Engineer: The target is a DUF3562 domain-containing protein from Nonomuraea: MAGEASEVFEKQARAQIRAELTSAYGADCTPEQVLEAIDRAWSRFDQVPVREFVPLLAARFAREELRRLMAGPPAPDSA

The starting binder is a nanobody: ELQLVESGGGLVQAGGSLTVSCAASGSISSLPWMGWSRQAPGKERELVAEIFGADDISYADTVKGRFTISRDNAKNTLYLQMNSLKPEDTAMYYCAALKRNSRTGKFSLYWGQGTQVTVSG

Modelled complex:
């Protein structure tokens, strides 16, 4: 029961985070980039047993990934 | 295993200042994230300040302008300077950190035991 409630909680949190990040970064990032950032961030927490903070932290990491995509390192040489 | 031990909590009057510290058992310079959370009795835990990577700092709106997070990599210590304290800042303050497993890239989350901050007024 706690596992199912946690899974429902995290699924709802991911959907809300996707909507928020799409709204915040949609002018600069594609929907696929937003979704991939969320998926990568969440996957890093697969081995964390206490899940209470996972949506908050995963959202932070996803947002940071999107910010880095927009800031980017200097462009590589064009060939 | 990373161990985190908070200290410096106490009783302070409203409008006062207090610094809490978090001593880590290992290097903190390469950790992907460190932060401070707080929890008042009967309330949900709130993340109040964080350092993402080396120096990307963020604050909750409820403490922005009053709290300052910092760290001393040489001492493996994270700090939270709290100014203009209010009774609603009364809580147990917890240090937290993520550590990356270099083999898998997965995170482990570590918490300290907490230090009590009580703001009277």
């Amino acid at each position: 029961m706690a596992g199912e409630a946690s899974e429902v909680f995290e699924k709802q949190a991911r959907a809300q985070i996707r909507a928020e990040l799409t709204s915040a970064y949609g002018a600069d990032c594609t929907p696929e980039q937003v979704l991939e950032a969320i998926d990568r961030a969440w996957s890093r927490f697969d081995q964390v047993p206490v899940r209470e903070f996972v949506p908050l932290l995963a959202a932070r990491f996803a947002r940071e990934e999107l910010r880095r995509l927009m800031a980017g390192p200097p462009a590589p040489d064009s060939a | 295993e990373l161990q985190l031990v908070e200290s410096g909590g106490g009783l302070v009057q409203a409008g006062g200042s207090l610094t809490v510290s978090c001593a880590a058992s290992g290097s903190i310079s390469s950790l992907p994230w460190m932060g401070w959370s707080r929890q008042a009795p009967g309330k949900e835990r709130e993340l109040v300040a964080e350092i993402f990577g080396a120096d990307d700092i963020s604050y909750a709106d409820t403490v922005k302008g009053r709290f300052t997070i910092s760290r001393d990599n040489a001492k493996n210590t994270l700090y939270l300077q709290m100014n203009s304290l209010k009774p609603e800042d009364t809580a147990m303050y917890y240090c937290a950190a993520l550590k990356r497993n270099s083999r898998t890239g997965k995170f482990s989350l570590y918490w300290g035991q907490g230090t009590q901050v009580t703001v009277s007024g």

Where does it sit?

Analyst: On helices and adjoining loop residues, where target Phe45, Val48, Phe53, Leu57 and Phe61 form a hydrophobic surface alongside charged Arg44, Asp46 and Arg60. Numbering is sequential along each chain, with no antibody scheme. All structures, and the binding outcomes judged from their interfaces, are computed rather than measured.

Engineer: What does Phe107Leu do in the nanobody's CDR3?

Analyst: Predicted affinity is far lower. Phe107 rests against target Arg44, Phe45 and Phe61, with a backbone hydrogen bond to Arg44. The leucine variant has no reliable pose, suggesting that a smaller, nonaromatic side chain fills this spot poorly.

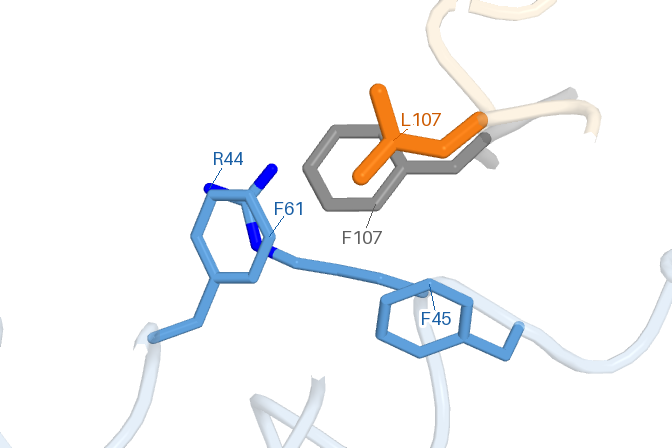
Phe107Leu beside target Arg44, Phe45 and Phe61, with the old side chain gray, the new one orange and target residues blue. The close-ups each come from a single predicted structure, whose polar contacts are dashed; the text goes by what most predictions agree on, which may be fewer bonds.

Engineer: And Glu50Leu + Gly105Ala?

Analyst: The pair ranks better and becomes the baseline. In CDR2, Glu50's salt bridge to target Arg60 gives way to a leucine grazing Leu56, while CDR3 position 105 still only brushes Arg44. Binder Phe52 trades target Glu64 for Leu57, and binder Asp56 escapes Glu64's like charge. That rearrangement may help, but neither change can be credited alone.

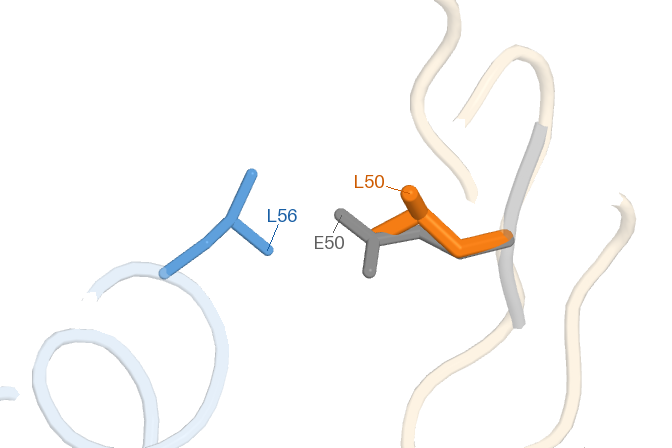
Glu50Leu near target Leu56, with the old binder laid onto the new pose.

Engineer: On that baseline, how does Leu109Trp fare?

Analyst: It ranks far worse. Leu109 in CDR3 contacts target Val48, and with tryptophan the binder cannot be placed confidently. The larger ring may be hard to accommodate in this particular design.

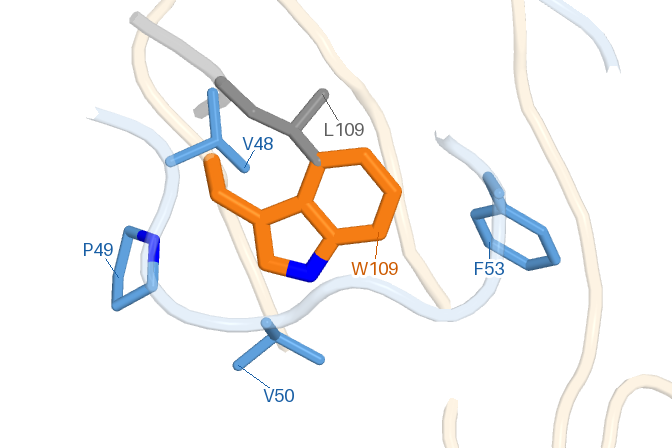
Leu109Trp with target Val48, Pro49, Val50 and Phe53.

Engineer: What about Arg100Glu + Leu109Trp?

Analyst: This is expected to be a far weaker binder. Glu100 in CDR3 turns a like-charge encounter with target Arg44 into a salt bridge, and Trp109 keeps the Val48 contact. However, binder Pro32 loses target Phe61, binder Phe52 loses Leu57, and binder Arg45 loses its salt bridge to Glu52. Those losses may outweigh the gain.

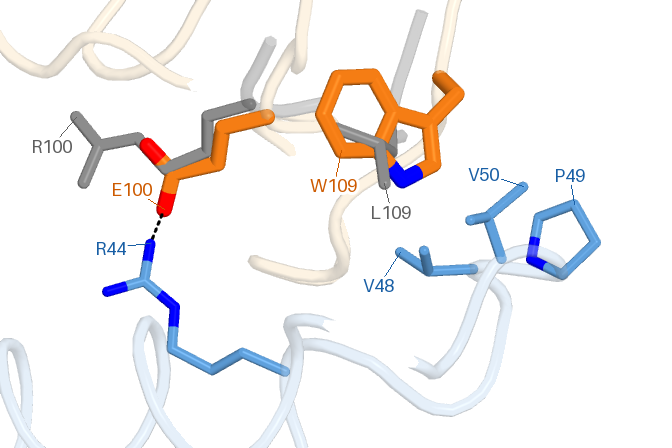
Arg100Glu + Leu109Trp with target Arg44, Val48, Pro49 and Val50.

Engineer: How does the round with Phe52Tyr + Lys106Asp go?

Analyst: Predicted affinity falls sharply, with no dependable pose. Phe52 lies against target Leu57, Arg60 and Phe61. Lys106 in CDR3 touches target Arg44, hydrogen-bonds to Ser43's backbone and pairs with Asp46. Aspartate could repel Asp46, though tyrosine's added hydroxyl might also be costly.

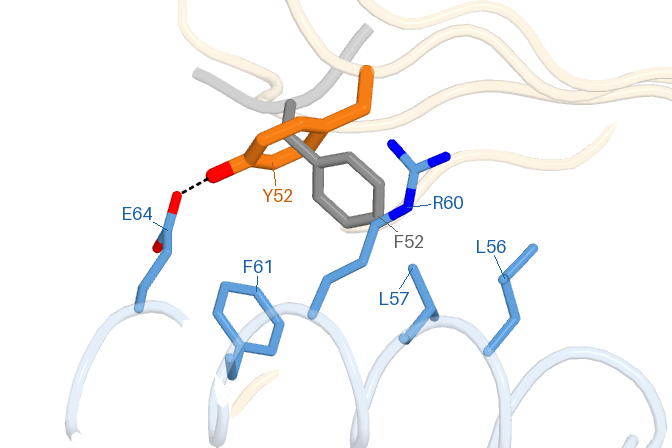
Phe52Tyr among target Leu57, Arg60, Phe61 and Glu64.

Engineer: And Phe52Trp + Asp56Val, both in CDR2?

Analyst: They rank far worse, leaving the pose uncertain. Valine cannot keep Asp56's salt bridge to target Arg60, and tryptophan may crowd the space Phe52 occupies.

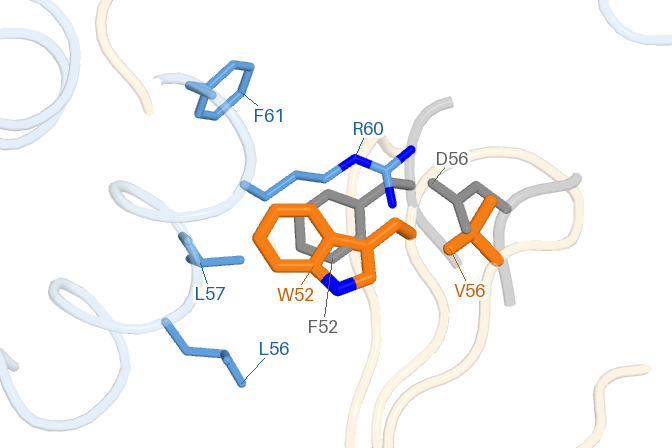
Phe52Trp + Asp56Val with target Leu56, Leu57, Arg60 and Phe61.

Engineer: What comes of Pro32Arg + Leu98Phe?

Analyst: They are predicted to weaken binding greatly. Pro32 in CDR1 meets target Phe61, and Leu98 in CDR3 meets Phe45 and Phe61. No convincing pose emerges, perhaps because this aromatic patch resists added charge or bulk.

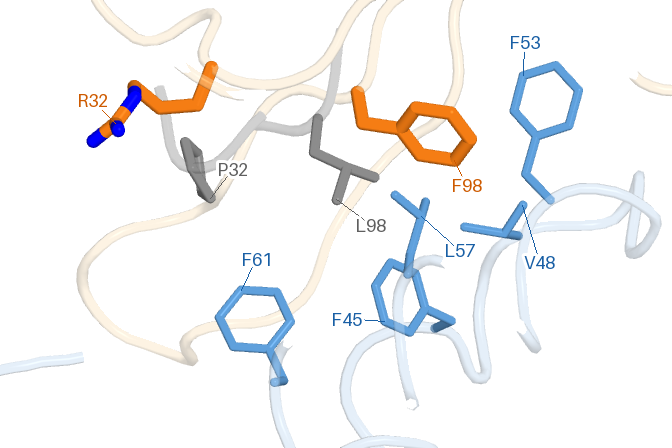
Pro32Arg + Leu98Phe near target Phe45, Leu57 and Phe61.

Engineer: How about Phe107Tyr + Leu109Gln?

Analyst: Predicted affinity is much lower, and the binder's placement is unresolved. Both changes bring polar groups to largely hydrophobic contacts, at target Phe45 and Phe61 for position 107 and Val48 for 109. Burying such groups without partners could be the penalty.

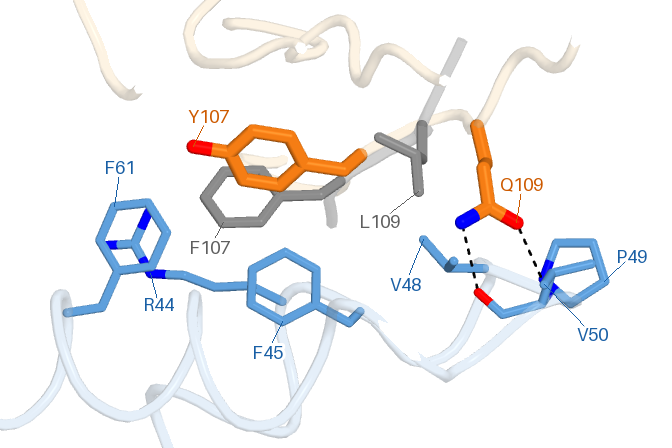
Phe107Tyr + Leu109Gln with target Arg44, Phe45, Val48 and Phe61.

Engineer: What does Asp56Gln + Arg100Trp give?

Analyst: A design that ranks far worse and lacks a trustworthy pose. Tryptophan removes the positive charge near target Arg44 but adds a bulky ring, while glutamine gives up the charge that pairs with target Arg60. Either could be responsible.

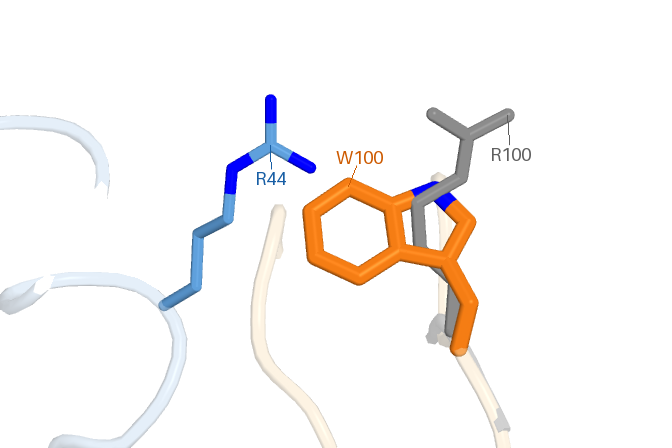
Arg100Trp beside target Arg44.

Engineer: And Asp56Asn by itself?

Analyst: It is expected to bind far more weakly. Asparagine is about aspartate's size but neutral, so although there is no reliable pose to inspect, the result points to the salt bridge with target Arg60 as important.

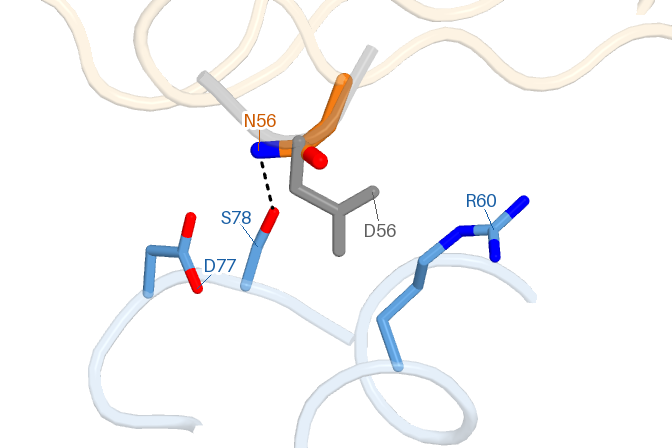
Asp56Asn with target Arg60, Asp77 and Ser78.

Engineer: What happens with Trp33Val + Arg100Gln?

Analyst: It ranks worse, though less severely. Trp33 in CDR1 contacts target Leu57, whereas valine contacts Phe61, and Gln100 hydrogen-bonds to target Arg44. Binder Leu109 gains target Val50, but binder Leu98 loses Phe61 and binder Asp56 nears the like-charged Glu64. The shifted packing may cost more than the hydrogen bond returns.

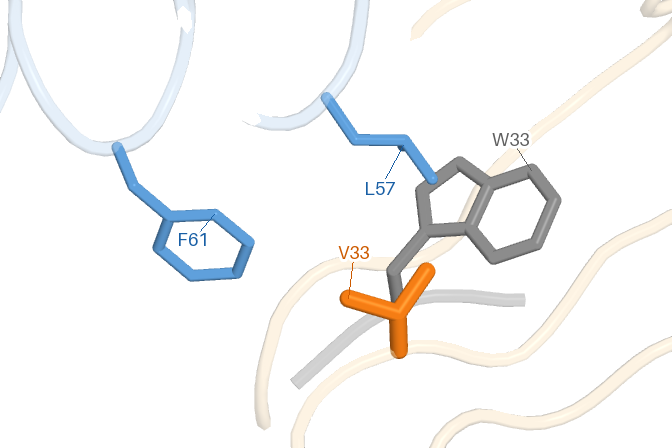
Trp33Val beside target Leu57 and Phe61.

Engineer: How does Leu98Asp + Lys106Tyr compare?

Analyst: Its predicted affinity is far below the baseline's, with no settled pose. Aspartate would put a charge against target Phe45 and Phe61, and tyrosine cannot replace lysine's salt bridge to target Asp46. Both are plausible causes.

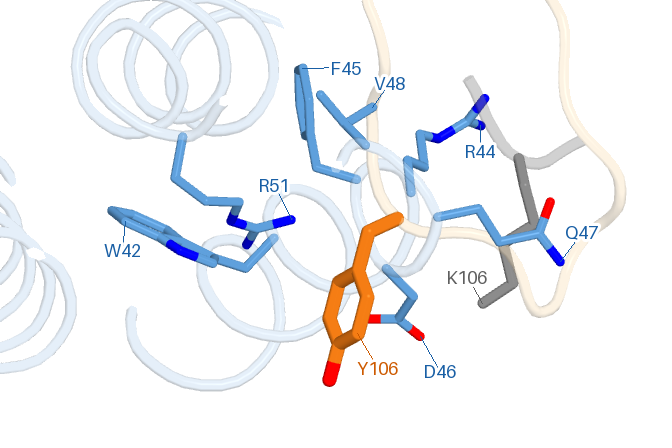
Lys106Tyr near target Arg44, Asp46 and Gln47, with the variant laid onto the earlier design's pose.

Engineer: And Leu50Val + Phe52Gln?

Analyst: That round ranks far worse, and the pose is doubtful. Leu50 only skims target Leu56, so losing Phe52's ring against target Leu57, Arg60 and Phe61 seems the likelier cause, though the pair does not separate them.

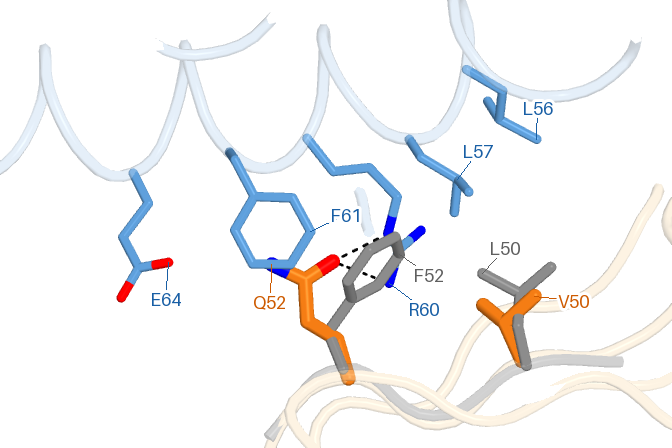
Leu50Val + Phe52Gln with target Leu56, Leu57, Arg60 and Phe61.

Engineer: What about Arg100Glu alone?

Analyst: It is predicted to strengthen binding, and joins Leu50 and Ala105 in the baseline. A positive charge near target Arg44 becomes a negative partner in a salt bridge, without the contact losses seen when Leu109Trp accompanies it. That suggests the tryptophan is the burden in the earlier pairing.

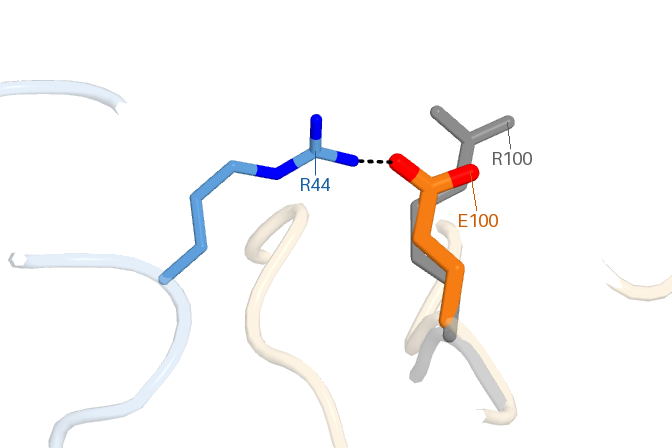
Arg100Glu beside target Arg44.

Engineer: From there, how does Asp56Glu + Leu109Trp fare?

Analyst: Predicted affinity is higher, and both changes enter the baseline. Glu56 keeps the salt bridge to target Arg60 and also packs against it. Trp109 reaches beyond target Val48 to Val50 and Phe53. In the binder's framework, Arg45 gains target Phe53, Trp111 moves from Phe53 to Val50, and Leu47 loses Leu56.

Only Glu56 distinguishes this design from the poorly ranked Arg100Glu + Leu109Trp variant. The longer acid may hold Arg60 while letting the binder settle around the tryptophan, though Asp56Glu without Trp109 is untested.

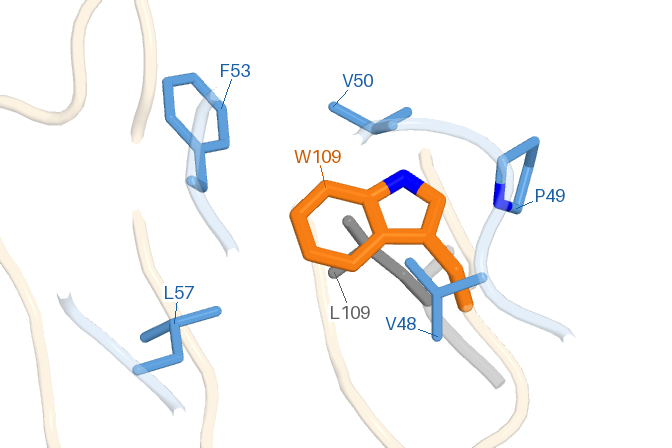
Leu109Trp among target Val48, Val50, Phe53 and Leu57.

Engineer: And Trp33Phe + Phe107Met?

Analyst: The result is expected to be a much weaker binder, with no credible pose, so the baseline stands. Phenylalanine offers target Leu57 a smaller ring, and methionine removes the aromatic face against target Arg44, Phe45 and Phe61. The latter echoes Phe107Leu, but either change could contribute.

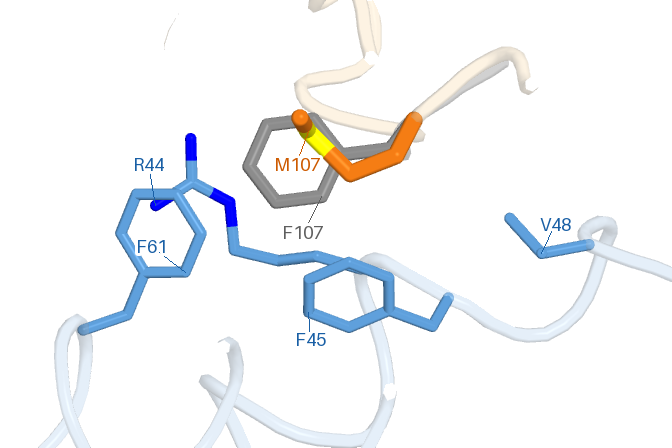
Phe107Met with target Arg44, Phe45, Val48 and Phe61.

Engineer: Which design comes out best overall?

Analyst: The one carrying Glu50Leu + Asp56Glu + Arg100Glu + Gly105Ala + Leu109Trp, which ranks far better than the start and has a confidently predicted interface: ELQLVESGGGLVQAGGSLTVSCAASGSISSLPWMGWSRQAPGKERELVALIFGADEISYADTVKGRFTISRDNAKNTLYLQMNSLKPEDTAMYYCAALKENSRTAKFSWYWGQGTQVTVSG

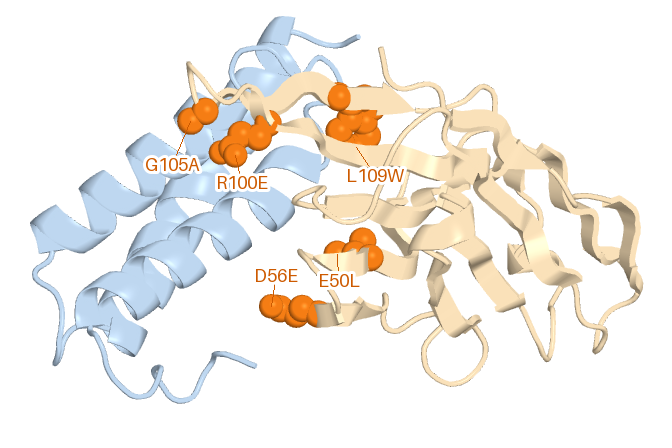
The whole final complex, with the target pale blue, the binder pale orange and side chains that differ from the start as orange spheres.

Engineer: So what does this target want from a binder?

Analyst: The predictions favor hydrophobic packing with matched charges around it. Binder Pro32, Trp33, Phe52, Leu98 and Phe107 cover the target's Phe45, Leu57 and Phe61 patch. Trp109 and nearby framework residues cover target Val48, Val50 and Phe53, while binder Ala105 and Phe107 make backbone hydrogen bonds to Arg44.

The favored charges are acids at binder positions 56 and 100, facing target Arg60 and Arg44, and bases at 106 and 45, facing target Asp46 and Glu52. The predictions argue against neutralizing position 56 or replacing Phe107 and, less certainly because those changes come in pairs, against altering Phe52, Leu98 or Lys106. Bulk at 109 depends on context: tryptophan is favored only in the design that also has Glu56 and Glu100.